# Nanobody side chains at the surface of a TRCF domain

The target was a bacterial TRCF domain-containing protein.

Target sequence: VQRDKSECLINLRVDAYIPETYIADGPGRIEAYKRIAAIQTPEDAADVLDELIDRYGDPPPSVSDLVNVSLARVQA

Starting nanobody, numbered sequentially along the chain: QVKLQESGGGLVQPGESLTLSCAVSVRLFLATDVGWYRQAPGKQREMVASIDYQGSTEYLDSVKGRFTVSRDNTKNTVKLQMNSLKPEDTAIYYCNAEIIRRRERYNYWGQGTQVTVSS

Folding the sequences together gives this model.
Amino acid sequence: VQRDKSECLINLRVDAYIPETYIADGPGRIEAYKRIAAIQTPEDAADVLDELIDRYGDPPPSVSDLVNVSLARVQA
Amino acid sequence: QVKLQESGGGLVQPGESLTLSCAVSVRLFLATDVGWYRQAPGKQREMVASIDYQGSTEYLDSVKGRFTVSRDNTKNTVKLQMNSLKPEDTAIYYCNAEIIRRRERYNYWGQGTQVTVSS
């Protein structure tokens, strides 16, 4: 696991990712990353998580962390 | 699973200080608004202080200047610093979190922590 101290707040979430065990399909993971990157509001973040739960089940912490990091980026 | 745990309550003398803490266990803490409420015997629960997901705060007029709410987004905690406590601040203090699920807003409450300011 790589840490980048100069971007500590943004890169503290090195374990923020979508594992293949959650979404095995490569194109599916890419689409999910795109949806997460487009988050602008808490409503968007909740919608993305709701859709992921519906399609793939309860997400692991690394996915929830990814969503939280994306929302934090917009608010900074 | 949503869980809220308050701590830090106790018995103090007028003019003393207490810090309440709320540990917020939610999927999206950075999308969560948190508030502190209190309820004295025979009274309705009232909002004391709130802090939204962006860090914007609101306070009950009677506690402004004495109470400060803050959030620590790395520890998923919200704190209420209560200074210059008065007997009228005696109440059970509750942490509240507003969560968005399936395009609806839900409010979750902790168990409460007792604050008693002796008269």
């Amino acid at each position: 696991v790589q840490r980048d101290k100069s971007e500590c707040l943004i890169n503290l979430r090195v374990d923020a990712y979508i594992p293949e065990t959650y979404i095995a399909d490569g194109p599916g993971r890419i689409e999910a990353y795109k949806r997460i990157a487009a988050i602008q509001t808490p409503e968007d973040a909740a919608d993305v998580l709701d859709e992921l739960i519906d399609r793939y089940g309860d997400p692991p912490p690394s996915v929830s962390d990814l969503v939280n990091v994306s929302l934090a980026r917009v608010q900074a | 699973q949503v869980k809220l745990q308050e701590s830090g309550g106790g018995l103090v003398q007028p003019g003393e200080s207490l810090t309440l803490s709320c540990a917020v266990s939610v999927r999206l803490f950075l999308a969560t608004d948190v508030g502190w409420y209190r309820q004295a015997p025979g009274k309705q629960r009232e909002m004391v202080a709130s802090i939204d997901y962006q860090g914007s705060t609101e306070y009950l007029d009677s506690v402004k200047g004495r109470f400060t709410v803050s959030r620590d987004n790395t520890k998923n905690t919200v704190k209420l610093q209560m200074n210059s406590l008065k007997p009228e601040d005696t109440a059970i203090y509750y942490c509240n979190a507003e969560i968005i699920r399936r395009r609806e807003r839900y409010n979750y409450w902790g168990q409460g922590t007792q604050v008693t300011v002796s008269s």

All structures and changes in binding were computed by prediction, and none was measured in the lab.

## 1. L30P

Predicted binding strength for the L30P variant was lower than for the baseline, the starting design. In the binder's CDR1, L30 had touched target N68 and A72 and made a backbone hydrogen bond to N68. The variant had no reliable pose, but proline restricts the backbone and may have disturbed that bond.

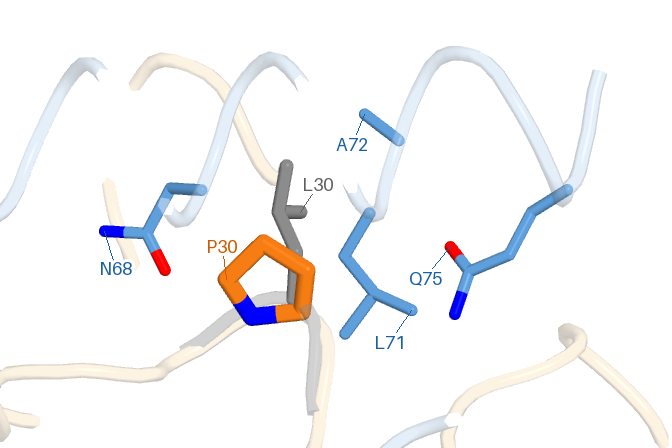
L30P near target N68, L71, A72 and Q75, with the old side chain gray, the new one orange and target residues blue. The close-ups each come from a single predicted structure, whose polar contacts are dashed; the description keeps to bonds found in a majority of the models.

## 2. R103K

As for R103K, the binder ended up binding far worse in the prediction. In CDR3, R103 had formed a salt bridge with target D47, and the variant could not be placed with confidence. Lysine keeps the charge, so arginine's reach or its forked guanidinium group probably mattered.

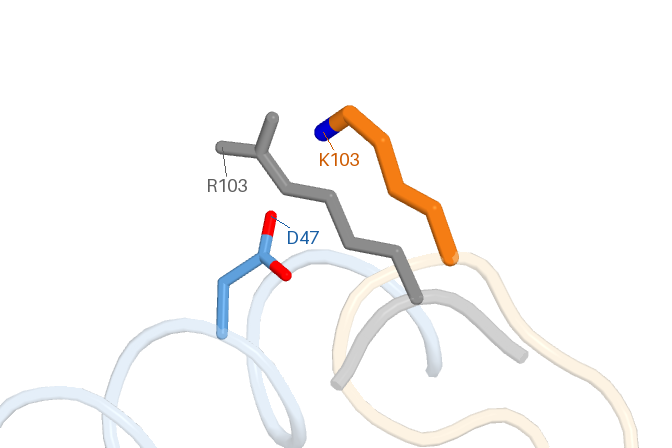
R103K laid onto the baseline pose, beside target D47.

## 3. R27Y

With R27Y, the binder was predicted to hold the target more tightly, and this variant became the baseline. In CDR1, R27 had lain against target L49 and formed a salt bridge with D58. Tyrosine hydrogen-bonded to D58 instead, kept L49 and the backbone bond to N68, and added packing against I53, P59 and S64. The ring seemingly suited this largely nonpolar patch, although binder L30 lost touch with target A72.

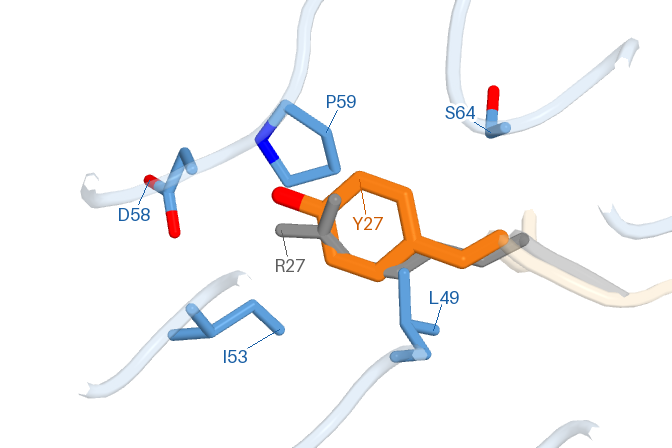
R27Y among target L49, I53, D58, P59 and S64.

## 4. L30V

L30V, when placed in the baseline, shifted predicted binding unfavorably. Valine kept both of leucine's interactions with target N68, and added packing against L71 and a backbone hydrogen bond to Q75. These contacts did not explain the decline, though branching close to the backbone may have strained the loop.

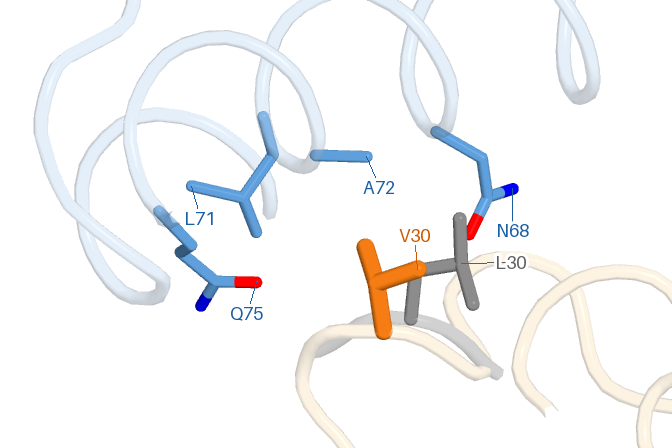
L30V near target N68, L71, A72 and Q75.

## 5. L28N

Of the baseline and the L28N variant, the better predicted binder was the baseline, by a wide margin. In CDR1, L28 had nestled against target A45, A46, L49 and V67. Asparagine gave no dependable pose, plausibly because this hydrophobic patch offered its amide little to replace hydrogen bonds with water.

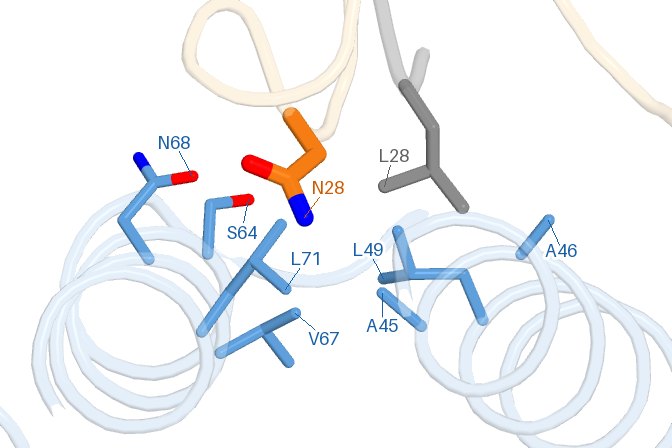
L28N near target A45, A46, L49 and V67.

## 6. L28Q

Computed binding strength for L28Q fell below the baseline's. Of leucine's partners on the target, glutamine retained only L49. Binder L30 gained packing against target L71 and A72 and a backbone bond to Q75, but this apparently could not repay the lost hydrophobic contact.

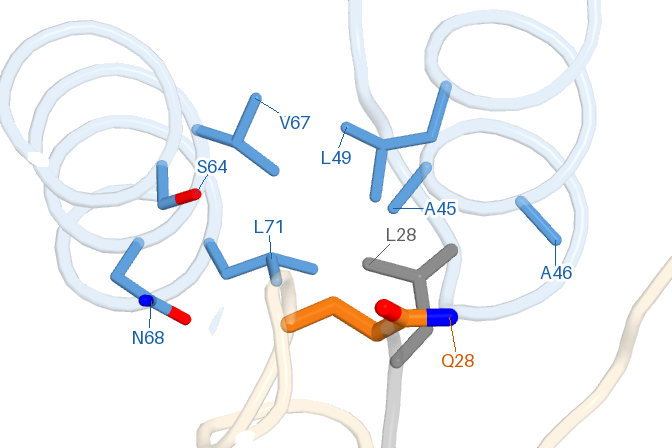
L28Q near target A45, A46, L49 and V67.

## 7. R103G

As for R103G, the binder was modelled as binding much worse. Glycine left no side chain to pair with target D47, and the pose became uncertain. It may also have loosened CDR3, but the similar result with lysine pointed to a need for arginine itself.

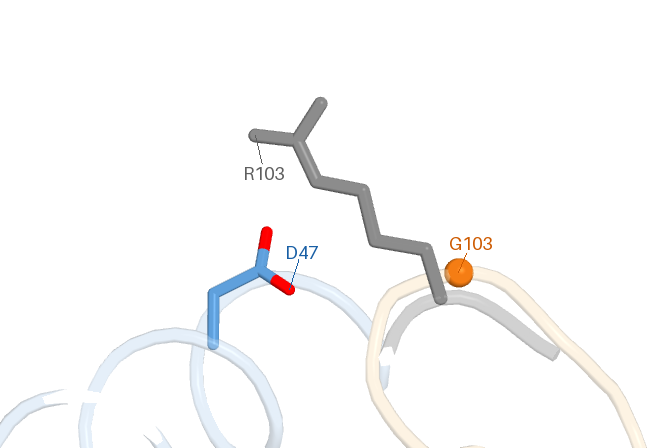
R103G beside target D47.

## 8. R102S

With R102S, the binder was expected to bind far less tightly. Serine preserved this CDR3 position's backbone hydrogen bond to target D50 but lost arginine's salt bridge with D54. The long, charged side chain therefore seemed to supply much of the position's value.

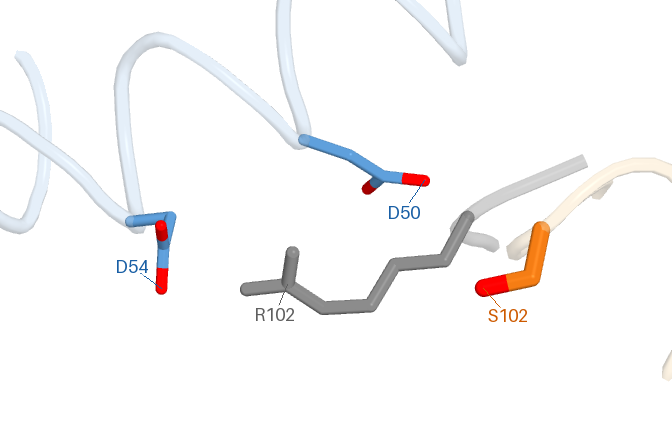
R102S beside target D50 and D54.

## 9. L28S

Placing L28S in the baseline moved predicted binding sharply downward. No trustworthy pose emerged. Serine is small and polar, and presumably could not cover target A45, A46, L49 and V67 as leucine had.

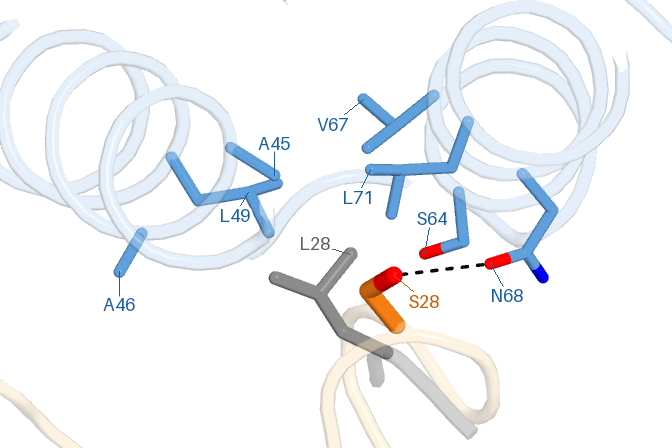
L28S near target A45, A46, L49 and V67.

## 10. L30F

Between the baseline and the L30F variant, neither was clearly the better predicted binder, so leucine stayed. Phenylalanine kept the backbone bond and packing with target N68 and also reached A72. There was evidently room for a ring, but little reward for it.

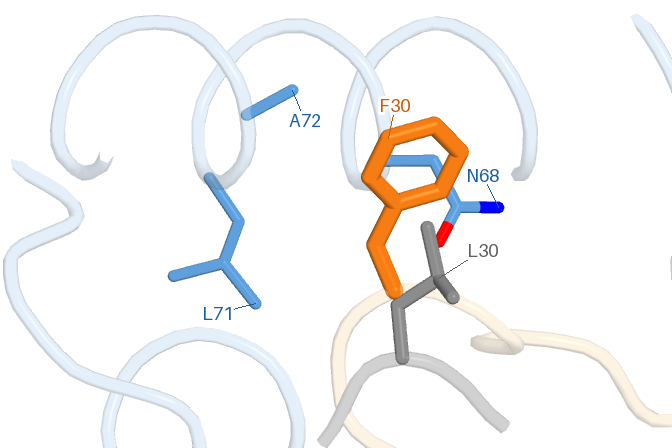
L30F near target N68, L71 and A72.

## 11. R105D

The R105D variant had a lower predicted binding strength than the baseline. In CDR3, R105 had paired with target E43, whereas aspartate, which shares glutamate's charge, found no stable partner. Over in CDR1, binder F29 and L30 lost their backbone bonds to target N68, and L30 its packing there. The charge reversal may thus have shifted the whole binder.

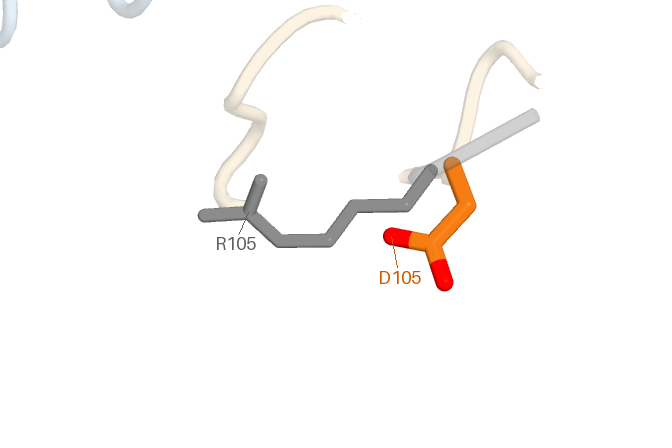
R105D with the baseline binder laid onto the new pose and no target residue near enough to draw.

## 12. Y27H

As for Y27H, the binder came out binding worse in the prediction. Histidine kept target L49, P59 and the backbone bond to N68, and hydrogen-bonded to S64 rather than packing against it. It lost I53 and the bond to D58, suggesting that the smaller ring could not span the site.

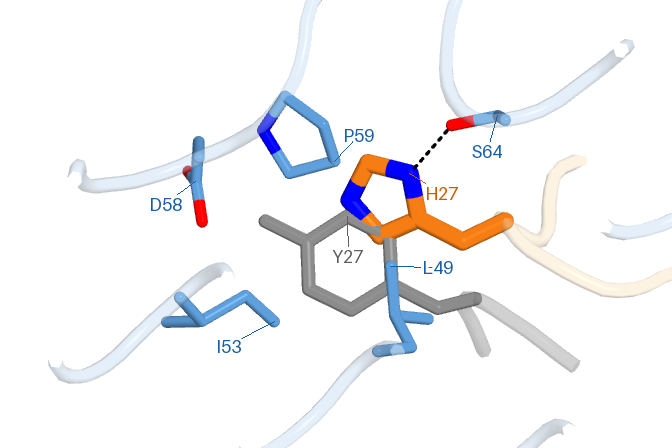
Y27H among target L49, I53, D58, P59 and S64.

## 13. I100W

With I100W, the modelled binder held the target less tightly. In CDR3, isoleucine had rested against target P42, E43 and A46, while tryptophan met only E43. Binder L30 regained target A72, but binder R105 lost its salt bridge with E43. The bulky indole probably fitted poorly against this helix and disturbed the neighboring charge pair.

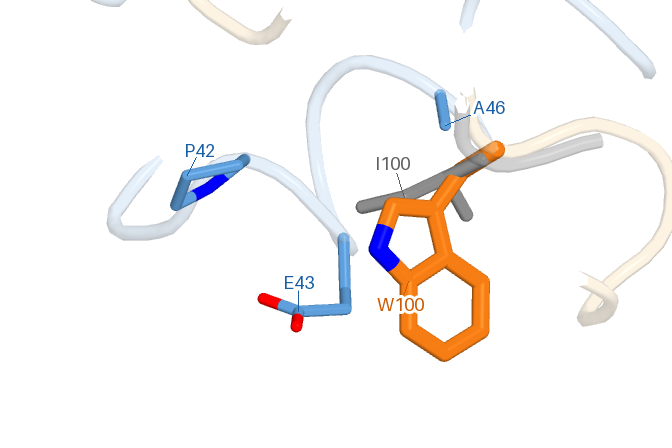
I100W near target P42, E43 and A46.

## 14. Y27K

Y27K, introduced into the baseline, shifted predicted binding strongly for the worse and left the pose in doubt. Lysine lacks the flat surface that tyrosine had presented to target L49, I53 and P59. It might have paired with D58, as the original arginine had, but positive charge alone was apparently insufficient.

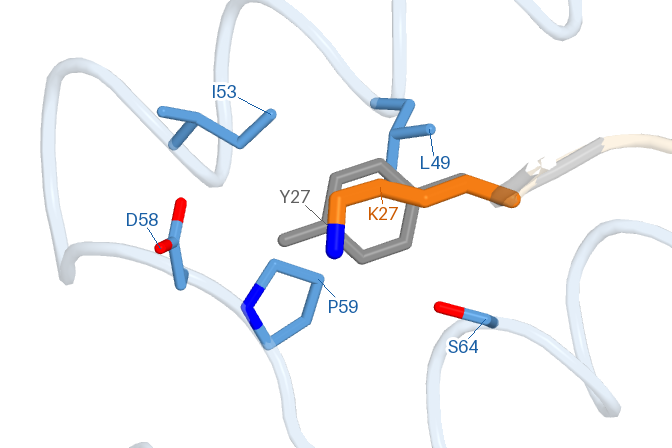
Y27K among target L49, I53, D58, P59 and S64.

## 15. Y53R

Of the baseline and Y53R, the baseline was by far the better predicted binder. In CDR2, Y53 had leaned against target P42 and Q75, and the arginine variant had no convincing pose. Aromatic rings often pack well against proline, and neither partner offered a negative charge to compensate for losing the ring.

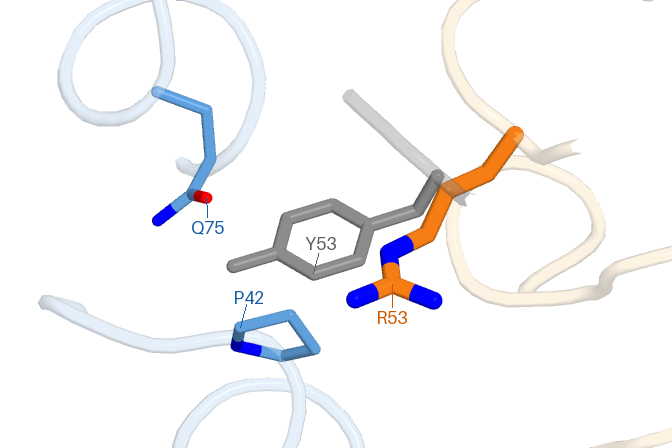
Y53R beside target P42 and Q75.

## 16. Y27I

Binding strength for Y27I was computed to be lower than for the baseline. Isoleucine retained target L49 and the backbone bond to N68, but gave up I53, D58, P59 and S64. Hydrophobicity without tyrosine's reach and hydroxyl seemed inadequate.

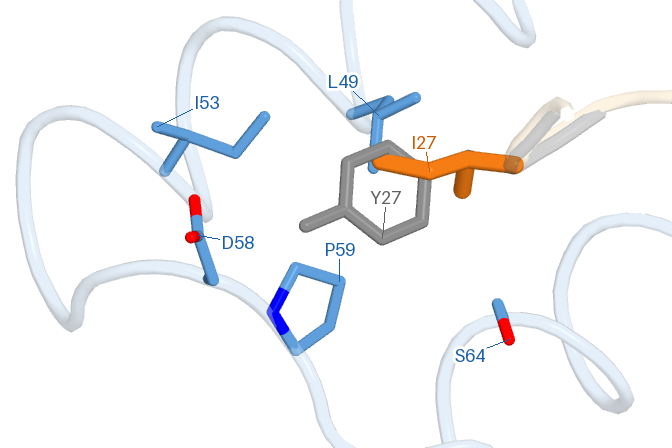
Y27I among target L49, I53, D58, P59 and S64.

## 17. L28Y

As for L28Y, the binder ended up with much weaker predicted binding and no secure pose. Tyrosine was probably too large for leucine's place against target A45, A46, L49 and V67. Together with the polar replacements, this suggested that both shape and hydrophobicity mattered here.

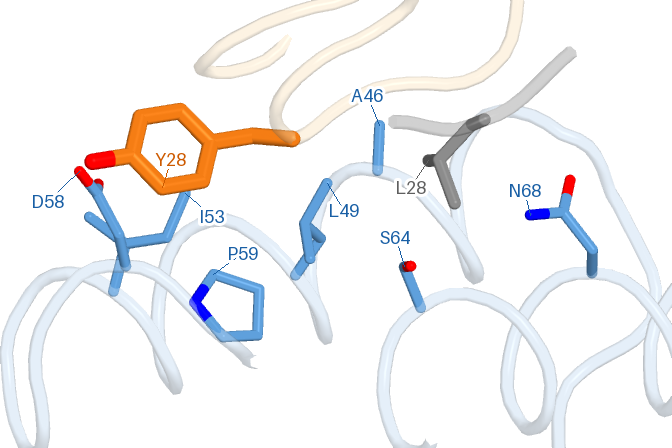
L28Y laid onto the baseline pose, near target A46, L49, I53, S64 and N68.

## 18. L30A

With L30A, the binder was predicted to bind more tightly, and the variant became the baseline. Alanine made the same backbone bond and packing contact with target N68 as leucine, so the contacts did not explain the gain. One possibility, consistent with the proline, valine and phenylalanine variants, was that an easily adopted backbone shape mattered more here than side-chain packing.

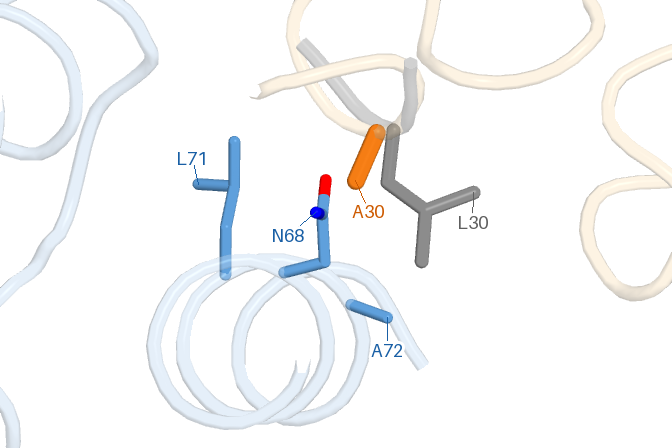
L30A near target N68, L71 and A72.

## 19. F29W

F29W, when placed in the new baseline, shifted predicted binding very unfavorably. In CDR1, F29 had engaged the target through a backbone hydrogen bond to N68, and the variant could not be positioned reliably. The larger ring may have distorted the loop, though that contact alone could not establish the cause.

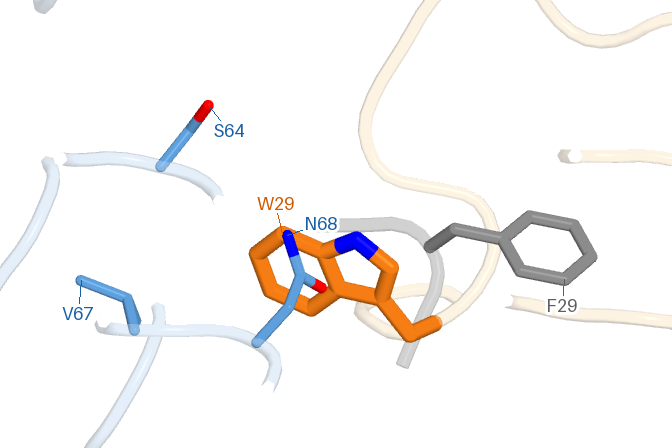
F29W laid onto the baseline pose, near target S64, V67 and N68.

## What this target wanted from a binder

The best design carried R27Y and L30A. It was predicted to bind far better than the starting nanobody, and its interface was modelled with confidence.

Final sequence: QVKLQESGGGLVQPGESLTLSCAVSVYLFAATDVGWYRQAPGKQREMVASIDYQGSTEYLDSVKGRFTVSRDNTKNTVKLQMNSLKPEDTAIYYCNAEIIRRRERYNYWGQGTQVTVSS

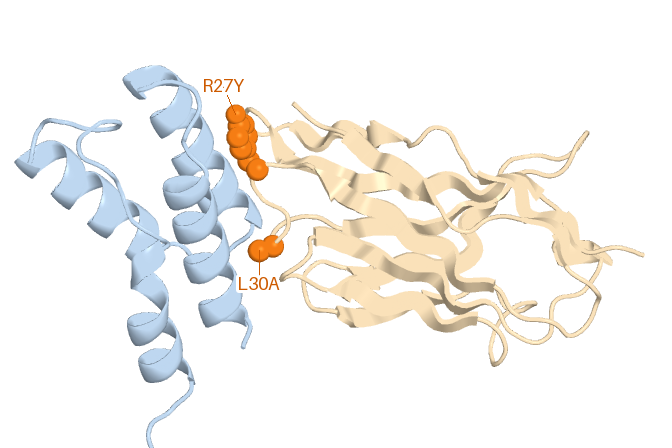
The final complex, with the target pale blue, the binder pale orange and side chains that differ from the start as orange spheres.

In CDR1, the predictions favored tyrosine at binder position 27, spread over target L49, I53 and P59, and leucine at 28, against A45, A46, L49 and V67. Tyrosine's earlier bond to D58 was absent from the final model. Alanine was preferred at 30 and phenylalanine retained at 29, and both joined Y27 in making backbone bonds to target N68.

Elsewhere, they favored keeping the binder's aromatic Y53 against target P42 and Q75, and its compact, hydrophobic I100 against P42, E43 and A46. The target's acidic residues were best met by arginines in CDR3, with binder R102 pairing with D54, R103 with D47 and R105 with E43.

The predictions argued against polar or oversized residues at binder position 28, proline or valine at 30, and tryptophan at 29 or 100. They also disfavored trading either tyrosine for a positive side chain, Y27 for histidine or isoleucine, or those three arginines for shorter or acidic residues, including even lysine at 103.